The target is a LuxR family two-component transcriptional regulator from Bacteroidota.

Target sequence: MSTPSTIRIAIADDHTVMRSGLAELIRTLGDFEIIMQVNNGLMLLEALARAEVLPHICILDINMPELNGYETTMRLRTAYPQIPVLALSMYENEFSIVKMLRCGAKGFLHKGADPEELLLALQTVHSGSYFHSEMMLINTIRRAGSAQSMNITDRETEFLENCCSDLSYKEIATKMGVSLHTVHGYRDTLFSKLRLKSRTALAVYALKKGVVTD

Starting minibinder sequence: PDFEKIIRELAGFSIEEQERRARKLFASLSNKEFSELHETLLRMRRENKGDLRLLQAISNLATIALLGWIDQQ

A model of the two together, with the target as the first chain:
């Protein structure tokens, strides 16, 4: 029987060993109870729909099969706005973080984070606040110290995502609902902003910075 | 602006009021002030590890500032 102060956790992650290890770690950090462990976002939503007792926090891996963490977070925001989402990723990069926050997540944490940072993240999102990691602050400071602006727009980000595909620039233009001239504009602007000279370099940048998850 | 004072005062408000004040603060920042804010946030986070309410306010402000900055692009 849990006390009124016991915080109930649901975990969605398709990596069984990681999910089980995370559950055990969380139990050692404080007065937490793991009430759901599922492999993907669809299973999480099904479990929530059938649950007699809801979790206080959902912890989600970004790269889940079937329904990924971004889509799962958007659905949770609509169906269970009272349940904060803490996102996990093997990659701690600005684009993934921003995308999860825009989907409705209250926090983002690297899967390799110290136990103390995980505890702070859980306490913070439970209180209703956003959780912001130290690495996110460090990365913002580094960006602000850049000699050149790194203000990459949402449309430019969409273009970068498509650069990682087999699509030609003409096909990217069709997919994005813009002219080929506009796509060449995105390319040239990003070449300037990122000091890059080829589509291959743009794709490498996008993968390294987590604009596209594997 | 005295960001440390602003951040400490922010920690005294409800979460909803913190978010409102954070958005208003961000809207008035220059690029230089944005950098100074974030350096102050990092320093205060490191110096105040035992102060959960302050750490939560720091996190809340940092996230709202990031989202506000992205929305301006």
């Amino acid at each position: 029987m849990s006390t009124p102060s016991t915080i109930r956790i649901a975990i969605a992650d398709d990596h069984t060993v990681m999910r089980s290890g995370l559950a055990e770690l969380i139990r050692t950090l404080g007065d937490f109870e793991i009430i759901m462990q599922v492999n993907n976002g669809l299973m999480l939503l099904e479990a929530l729909a059938r649950a007699e007792v809801l979790p206080h926090i959902c912890i989600l891996d970004i790269n889940m099969p079937e329904l990924n963490g971004y889509e799962t977070t958007m659905r949770l925001r609509t169906a269970y706005p009272q349940i904060p989402v803490l996102a996990l990723s093997m990659y701690e990069n600005e684009f993934s973080i921003v995308k999860m926050l825009r989907c409705g997540a209250k926090g983002f944490l690297h899967k390799g984070a110290d136990p103390e940072e995980l505890l702070l993240a859980l306490q913070t999102v439970h209180s209703g606040s956003y959780f912001h990691s130290e690495m996110m602050l460090i990365n913002t400071i580094r960006r602000a110290g850049s000699a050149q602006s790194m203000n990459i727009t949402d449309r430019e980000t969409e273009f970068l995502e498509n650069c990682c595909s087999d699509l030609s620039y003409k096909e990217i233009a069709t997919k994005m609902g813009v002219s080929l001239h506009t796509v060449h504009g995105y390319r040239d602007t990003l070449f300037s902003k990122l000091r890059l000279k080829s589509r291959t370099a743009l794709a490498v940048y996008a993968l390294k910075k987590g604009v596209v998850t594997d | 602006p005295d960001f440390e004072k602003i951040i400490r005062e922010l920690a005294g408000f409800s979460i909803e009021e913190q978010e409102r004040r954070a958005r208003k603060l961000f809207a008035s920042l220059s690029n230089k002030e944005f950098s100074e804010l974030h350096e102050t946030l990092l320093r205060m986070r490191r110096e105040n590890k035992g102060d959960l309410r302050l750490l939560q306010a720091i996190s809340n402000l940092a996230t709202i500032a990031l989202l506000g900055w992205i929305d301006q692009q």

All structures and binding outcomes here are computed predictions, not measurements.

Does swapping the binder's A to Q at position 62 and T to K at position 63 leave predicted binding unchanged? No, it falls sharply, so the starting sequence remains the working design. On helix 4, A62 rests against target H132, while T63 hydrogen-bonds to that histidine and touches target L101 and Y130. The new design cannot be placed reliably. Longer side chains may crowd this patch, but neither swap can be blamed alone.

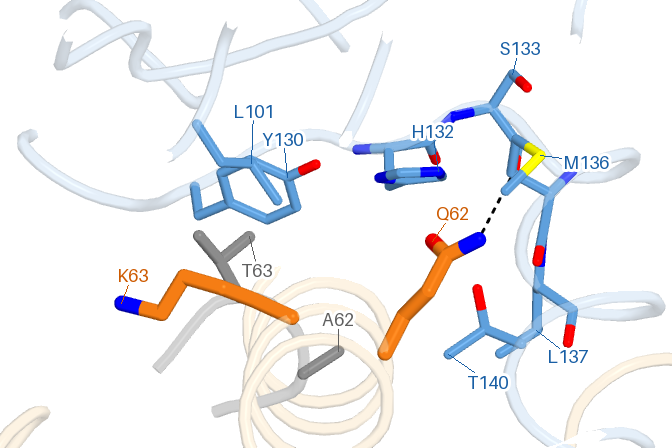
A to Q at position 62 and T to K at position 63, with old side chains gray, new ones orange and target residues, including L101, Y130 and H132, blue. These views use one predicted model apiece and draw its polar contacts as dashes; only those that persist from model to model count as bonds in the text.

Relative to the working design, does R to T at position 45 give tighter or looser predicted binding? Much looser. From helix 3, R45 forms salt bridges with target E117 and E134 and a hydrogen bond to the target backbone at H132. Short, neutral threonine touches only target L137, and the binder shifts, plausibly because those anchors are gone.

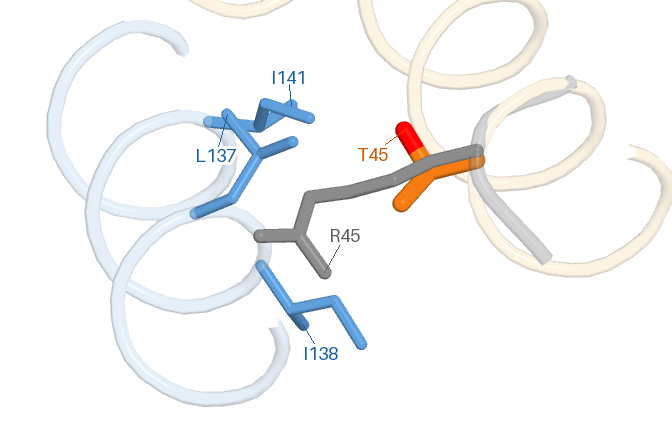
R to T at position 45 near target L137, I138 and I141, with the old binder overlaid on the new pose.

Is a design with R to Y at position 45 predicted to bind worse? No, the two are comparable, and the working design keeps R45. Tyrosine gives up arginine's salt bridges but lies against target E134 and L137, while binder K49 now pairs with E134. The broad ring and the substitute charge pair may together offset the loss.

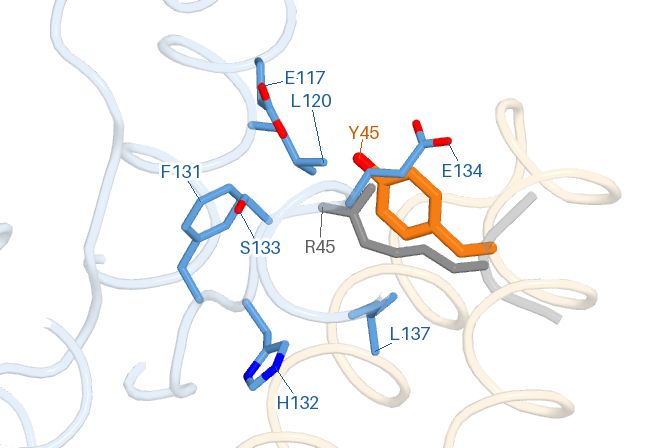
R to Y at position 45, with target E117, E134 and L137.

Is the design with N to W at position 60 predicted to be the better binder? No, it is far worse. N60, on helix 4, touches target S129 and hydrogen-bonds to the backbone of target Y130. Tryptophan meets Y130 without that bond, and binder R45 loses its salt bridge to target E134. A compact amide seems to suit this target loop better than a bulky ring.

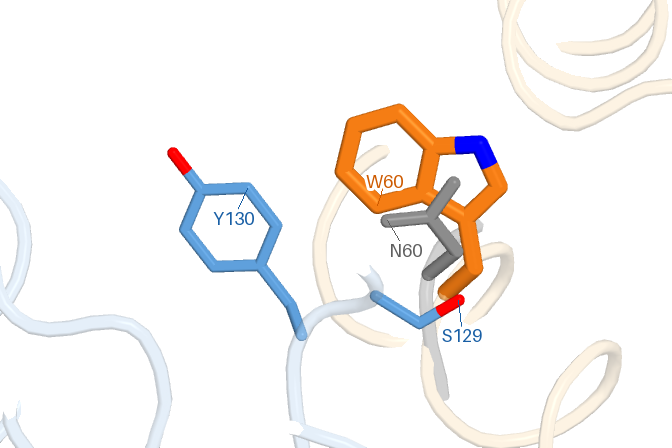
N to W at position 60, with target S129 and Y130.

Does S to T at position 59 leave modelled binding unchanged? No, it drops steeply. Binder S59, on helix 4, sits against target F131 and H132 and hydrogen-bonds to the latter's backbone. Threonine loses that bond and touches target Y130, H132 and L137 as the binder moves. Even one extra methyl group may be too much here.

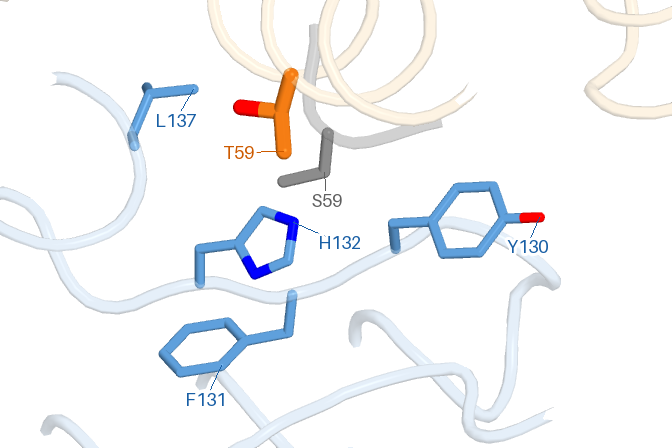
S to T at position 59, with target Y130, F131, H132 and L137.

With L to W at position 41, is binding expected to be tighter or looser? Far looser. L41, on helix 3, makes a nonpolar contact with target L137, and the tryptophan design yields no dependable complex. Both side chains are hydrophobic, so size or shape is the likelier problem.

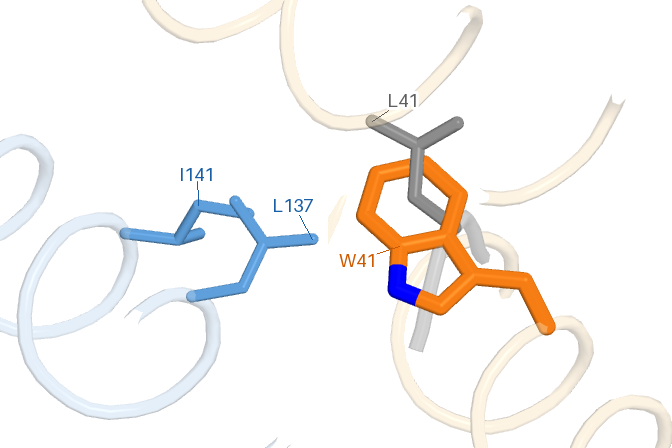
L to W at position 41, with target L137 and I141.

Is predicted binding worse with R to D at position 45? Yes, much worse, with no trustworthy bound arrangement. Aspartate would bring a negative charge to where arginine pairs with target E117 and E134, inviting repulsion. Like threonine, it also lacks the reach that arginine and tyrosine share, which may explain why both short replacements fare poorly.

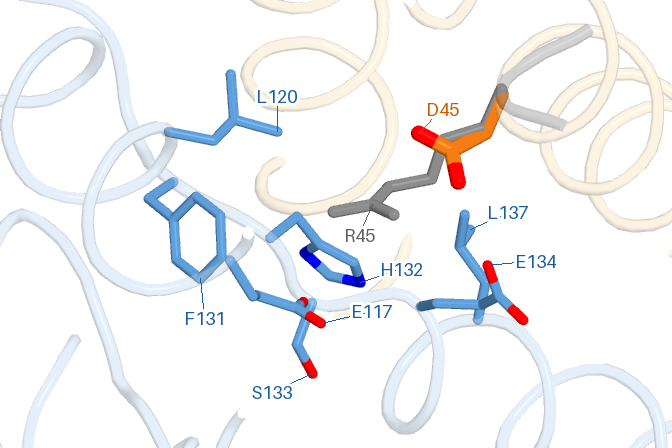
R to D at position 45, overlaid on the earlier pose, with target E117, H132 and E134.

Do W to F at position 69 and I to L at position 70 make a better predicted binder? No, a comparable one, and neither swap is kept. Near the end of helix 4, W69 touches target R143, whereas phenylalanine finds no steady partner. Leucine preserves isoleucine's contact with target V98. This end of the helix appears to tolerate conservative changes.

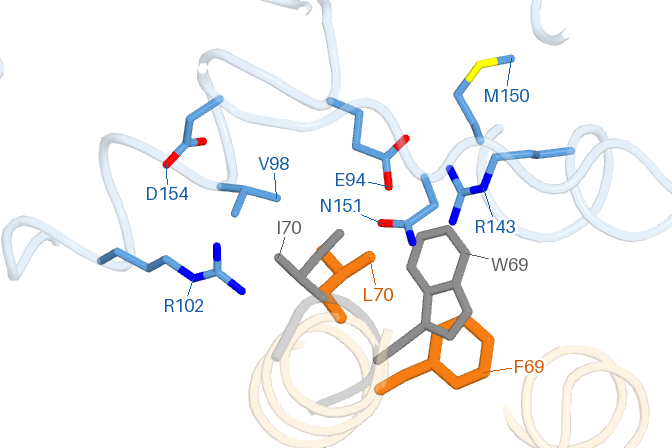
W to F at position 69 and I to L at position 70, with target V98 and R143.

Does Q to M at position 56 leave computed binding unchanged? No, it goes up, and this becomes the working design. On helix 4, glutamine touches only target T124, while methionine also reaches Q123 and S127. A less polar side chain may cover this stretch of target helix better, although contacts elsewhere change too, including a new one between binder H38 and target L137.

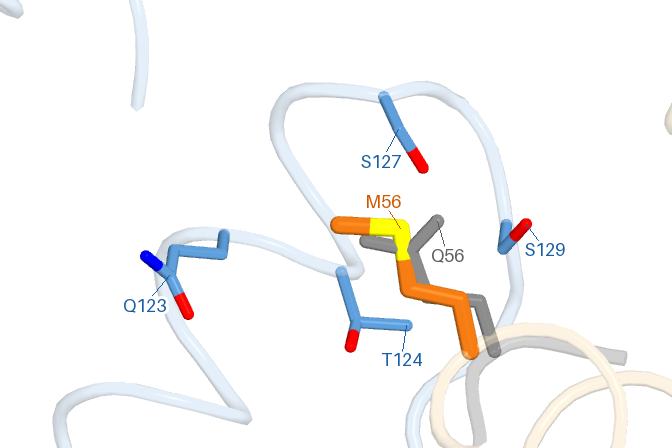
Q to M at position 56, with target Q123, T124 and S127.

Relative to this working design, is predicted binding tighter or looser with S to R at position 59? Much looser. Arginine gains a salt bridge to target E134 but loses serine's hydrogen bond to the target backbone at H132. The binder shifts, and its F34 and H38 leave target T140. A new charge pair apparently cannot repay the disturbed fit.

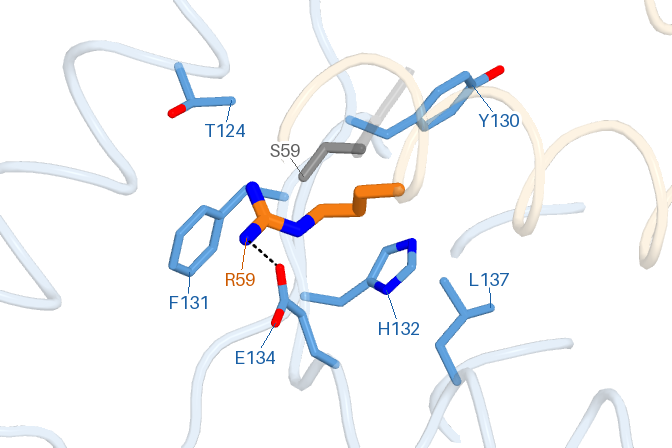
S to R at position 59, with target F131, H132 and E134.

With M56 in the binder, is N to W at position 60 predicted to bind worse than the working design? Yes, far worse, and this time no convincing complex emerges. In the working design, N60 hydrogen-bonds to the backbone of target Y130 through both its side chain and its own backbone. Tryptophan probably cannot fit that close pairing.

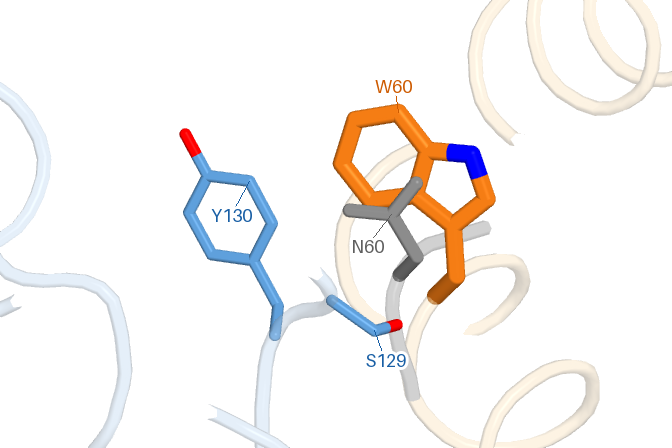
N to W at position 60, beside target S129 and Y130.

Is the design with F to W at position 34 expected to be the better binder? No, it ranks far lower. F34, on helix 3, lies against target T140 and A144. The larger ring may not fit against that target helix, but its placement is too uncertain for contacts to show the cause.

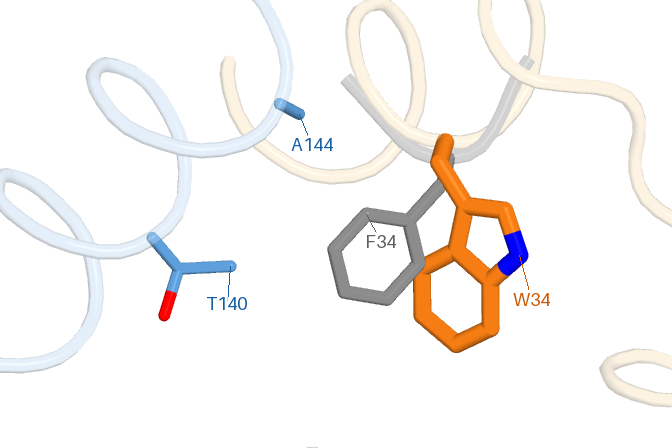
F to W at position 34, overlaid on the earlier pose, with target T140 and A144.

Do E to L at position 39 and A to N at position 62 leave predicted binding unchanged? No, it falls a long way, and the design has no reliable bound position. Binder E39, on helix 3, touches target I141, and A62 meets target H132. Both designs that enlarge A62 do badly, which suggests limited room, but each carries a second swap that could be responsible.

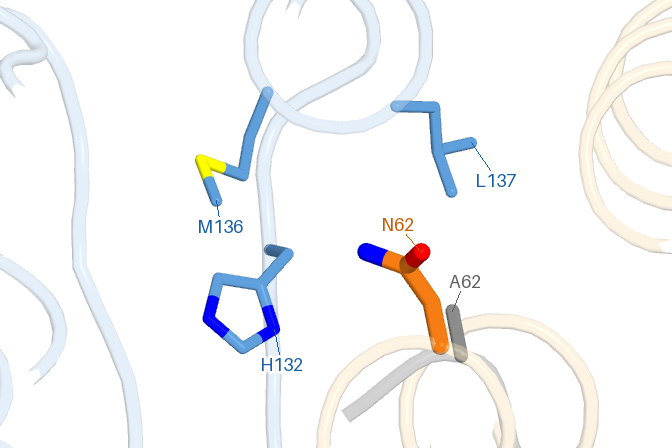
A to N at position 62, with target H132, M136 and L137.

Does S to H at position 59 make the modelled binding tighter or looser? Far looser, with no credible complex. A ring replaces the small hydroxyl-bearing side chain that fits against target F131 and H132. Threonine, arginine and histidine differ in chemistry but all exceed serine in size, making crowding the simplest inference.

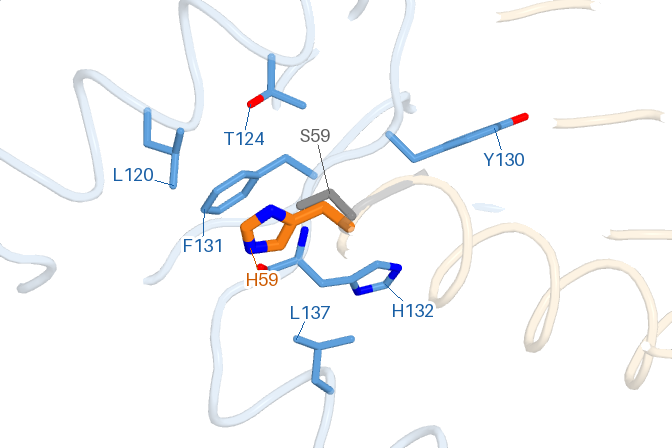
S to H at position 59, with target Y130, F131 and H132.

Is a design with M to I at position 56 predicted to bind worse? No, it is better and becomes the working design. Isoleucine keeps the contact with target T124 and gives up Q123 and S127, while its backbone hydrogen-bonds to target S129. The shorter, less flexible side chain may seat the helix more snugly, so fit could matter more than reach.

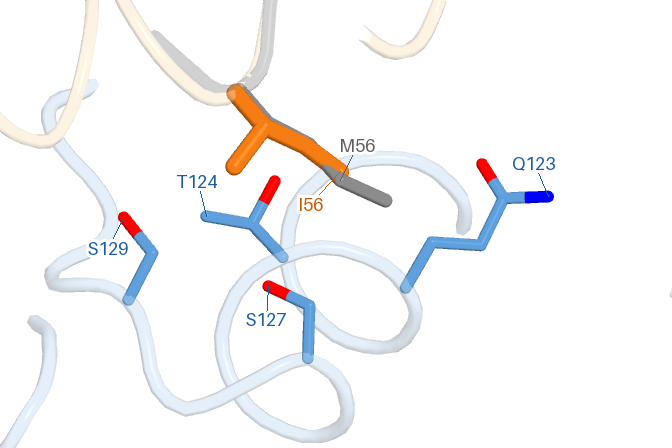
M to I at position 56, with target Q123, T124, S127 and S129.

Is the design with H to F at position 38 and L to Y at position 66 predicted to be the better binder? Yes, and both swaps enter the working design. On helix 3, phenylalanine keeps histidine's contacts with target T140 and I141 and adds L137. On helix 4, leucine touches only target H132, whereas tyrosine also reaches E94, V98, L101 and T140. Binder F34 loses its contacts, but the new rings plausibly compensate by covering nonpolar surface. Neither swap can be credited alone.

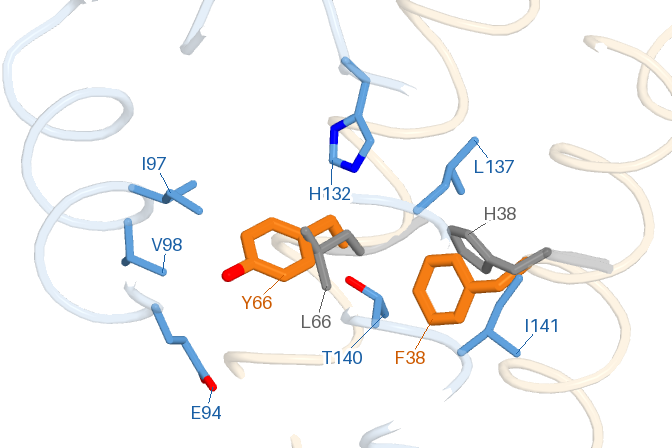
H to F at position 38 and L to Y at position 66, with target E94, V98, H132, L137 and T140.

Does R to K at position 46 leave predicted binding unchanged? Yes, roughly, and the working design keeps R46. This helix 3 arginine forms a salt bridge with target E134, which lysine only grazes. The bridge may be dispensable because binder R45 already pairs with the same glutamate.

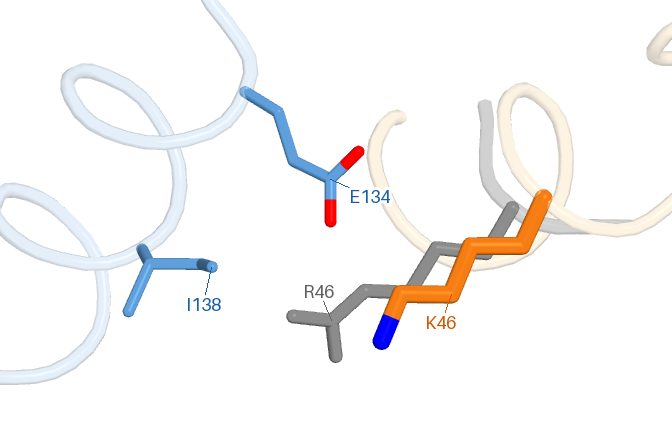
R to K at position 46, with target E134 and I138.

The best design overall carries H to F at position 38, Q to I at position 56 and L to Y at position 66. It is predicted to bind far better than the start, with a confidently modelled interface.

Its sequence: PDFEKIIRELAGFSIEEQERRARKLFASLSNKEFSELFETLLRMRRENKGDLRLLIAISNLATIAYLGWIDQQ

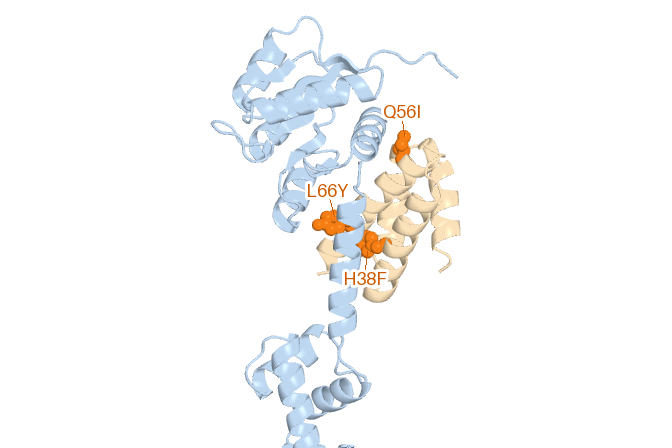
The final complex, with the target pale blue, the binder pale orange and side chains that differ from the start as orange spheres.

The predictions favor a binder whose helix 4 fits closely against the target loop from S129 to H132. That calls for compact hydrogen-bonding residues, serine at position 59 and asparagine at 60. Binder A62 and T63 also look worth keeping, though they are changed only in paired swaps.

Around this polar center, the predictions favor a hydrophobic residue at binder position 56, with isoleucine ahead of methionine, and the aromatic pair F38 and Y66. On helix 3, leucines at 41 and 42 meet the target's nonpolar patch around L137. Position 45 does best with a long side chain, either arginine pairing with target E117 and E134 or tyrosine lying against E134 and L137. Binder positions 46, 69 and 70 accept the conservative swaps tried.

The predictions argue against enlarging binder S59, placing tryptophan at 34, 41 or 60, and putting a short or acidic side chain at 45.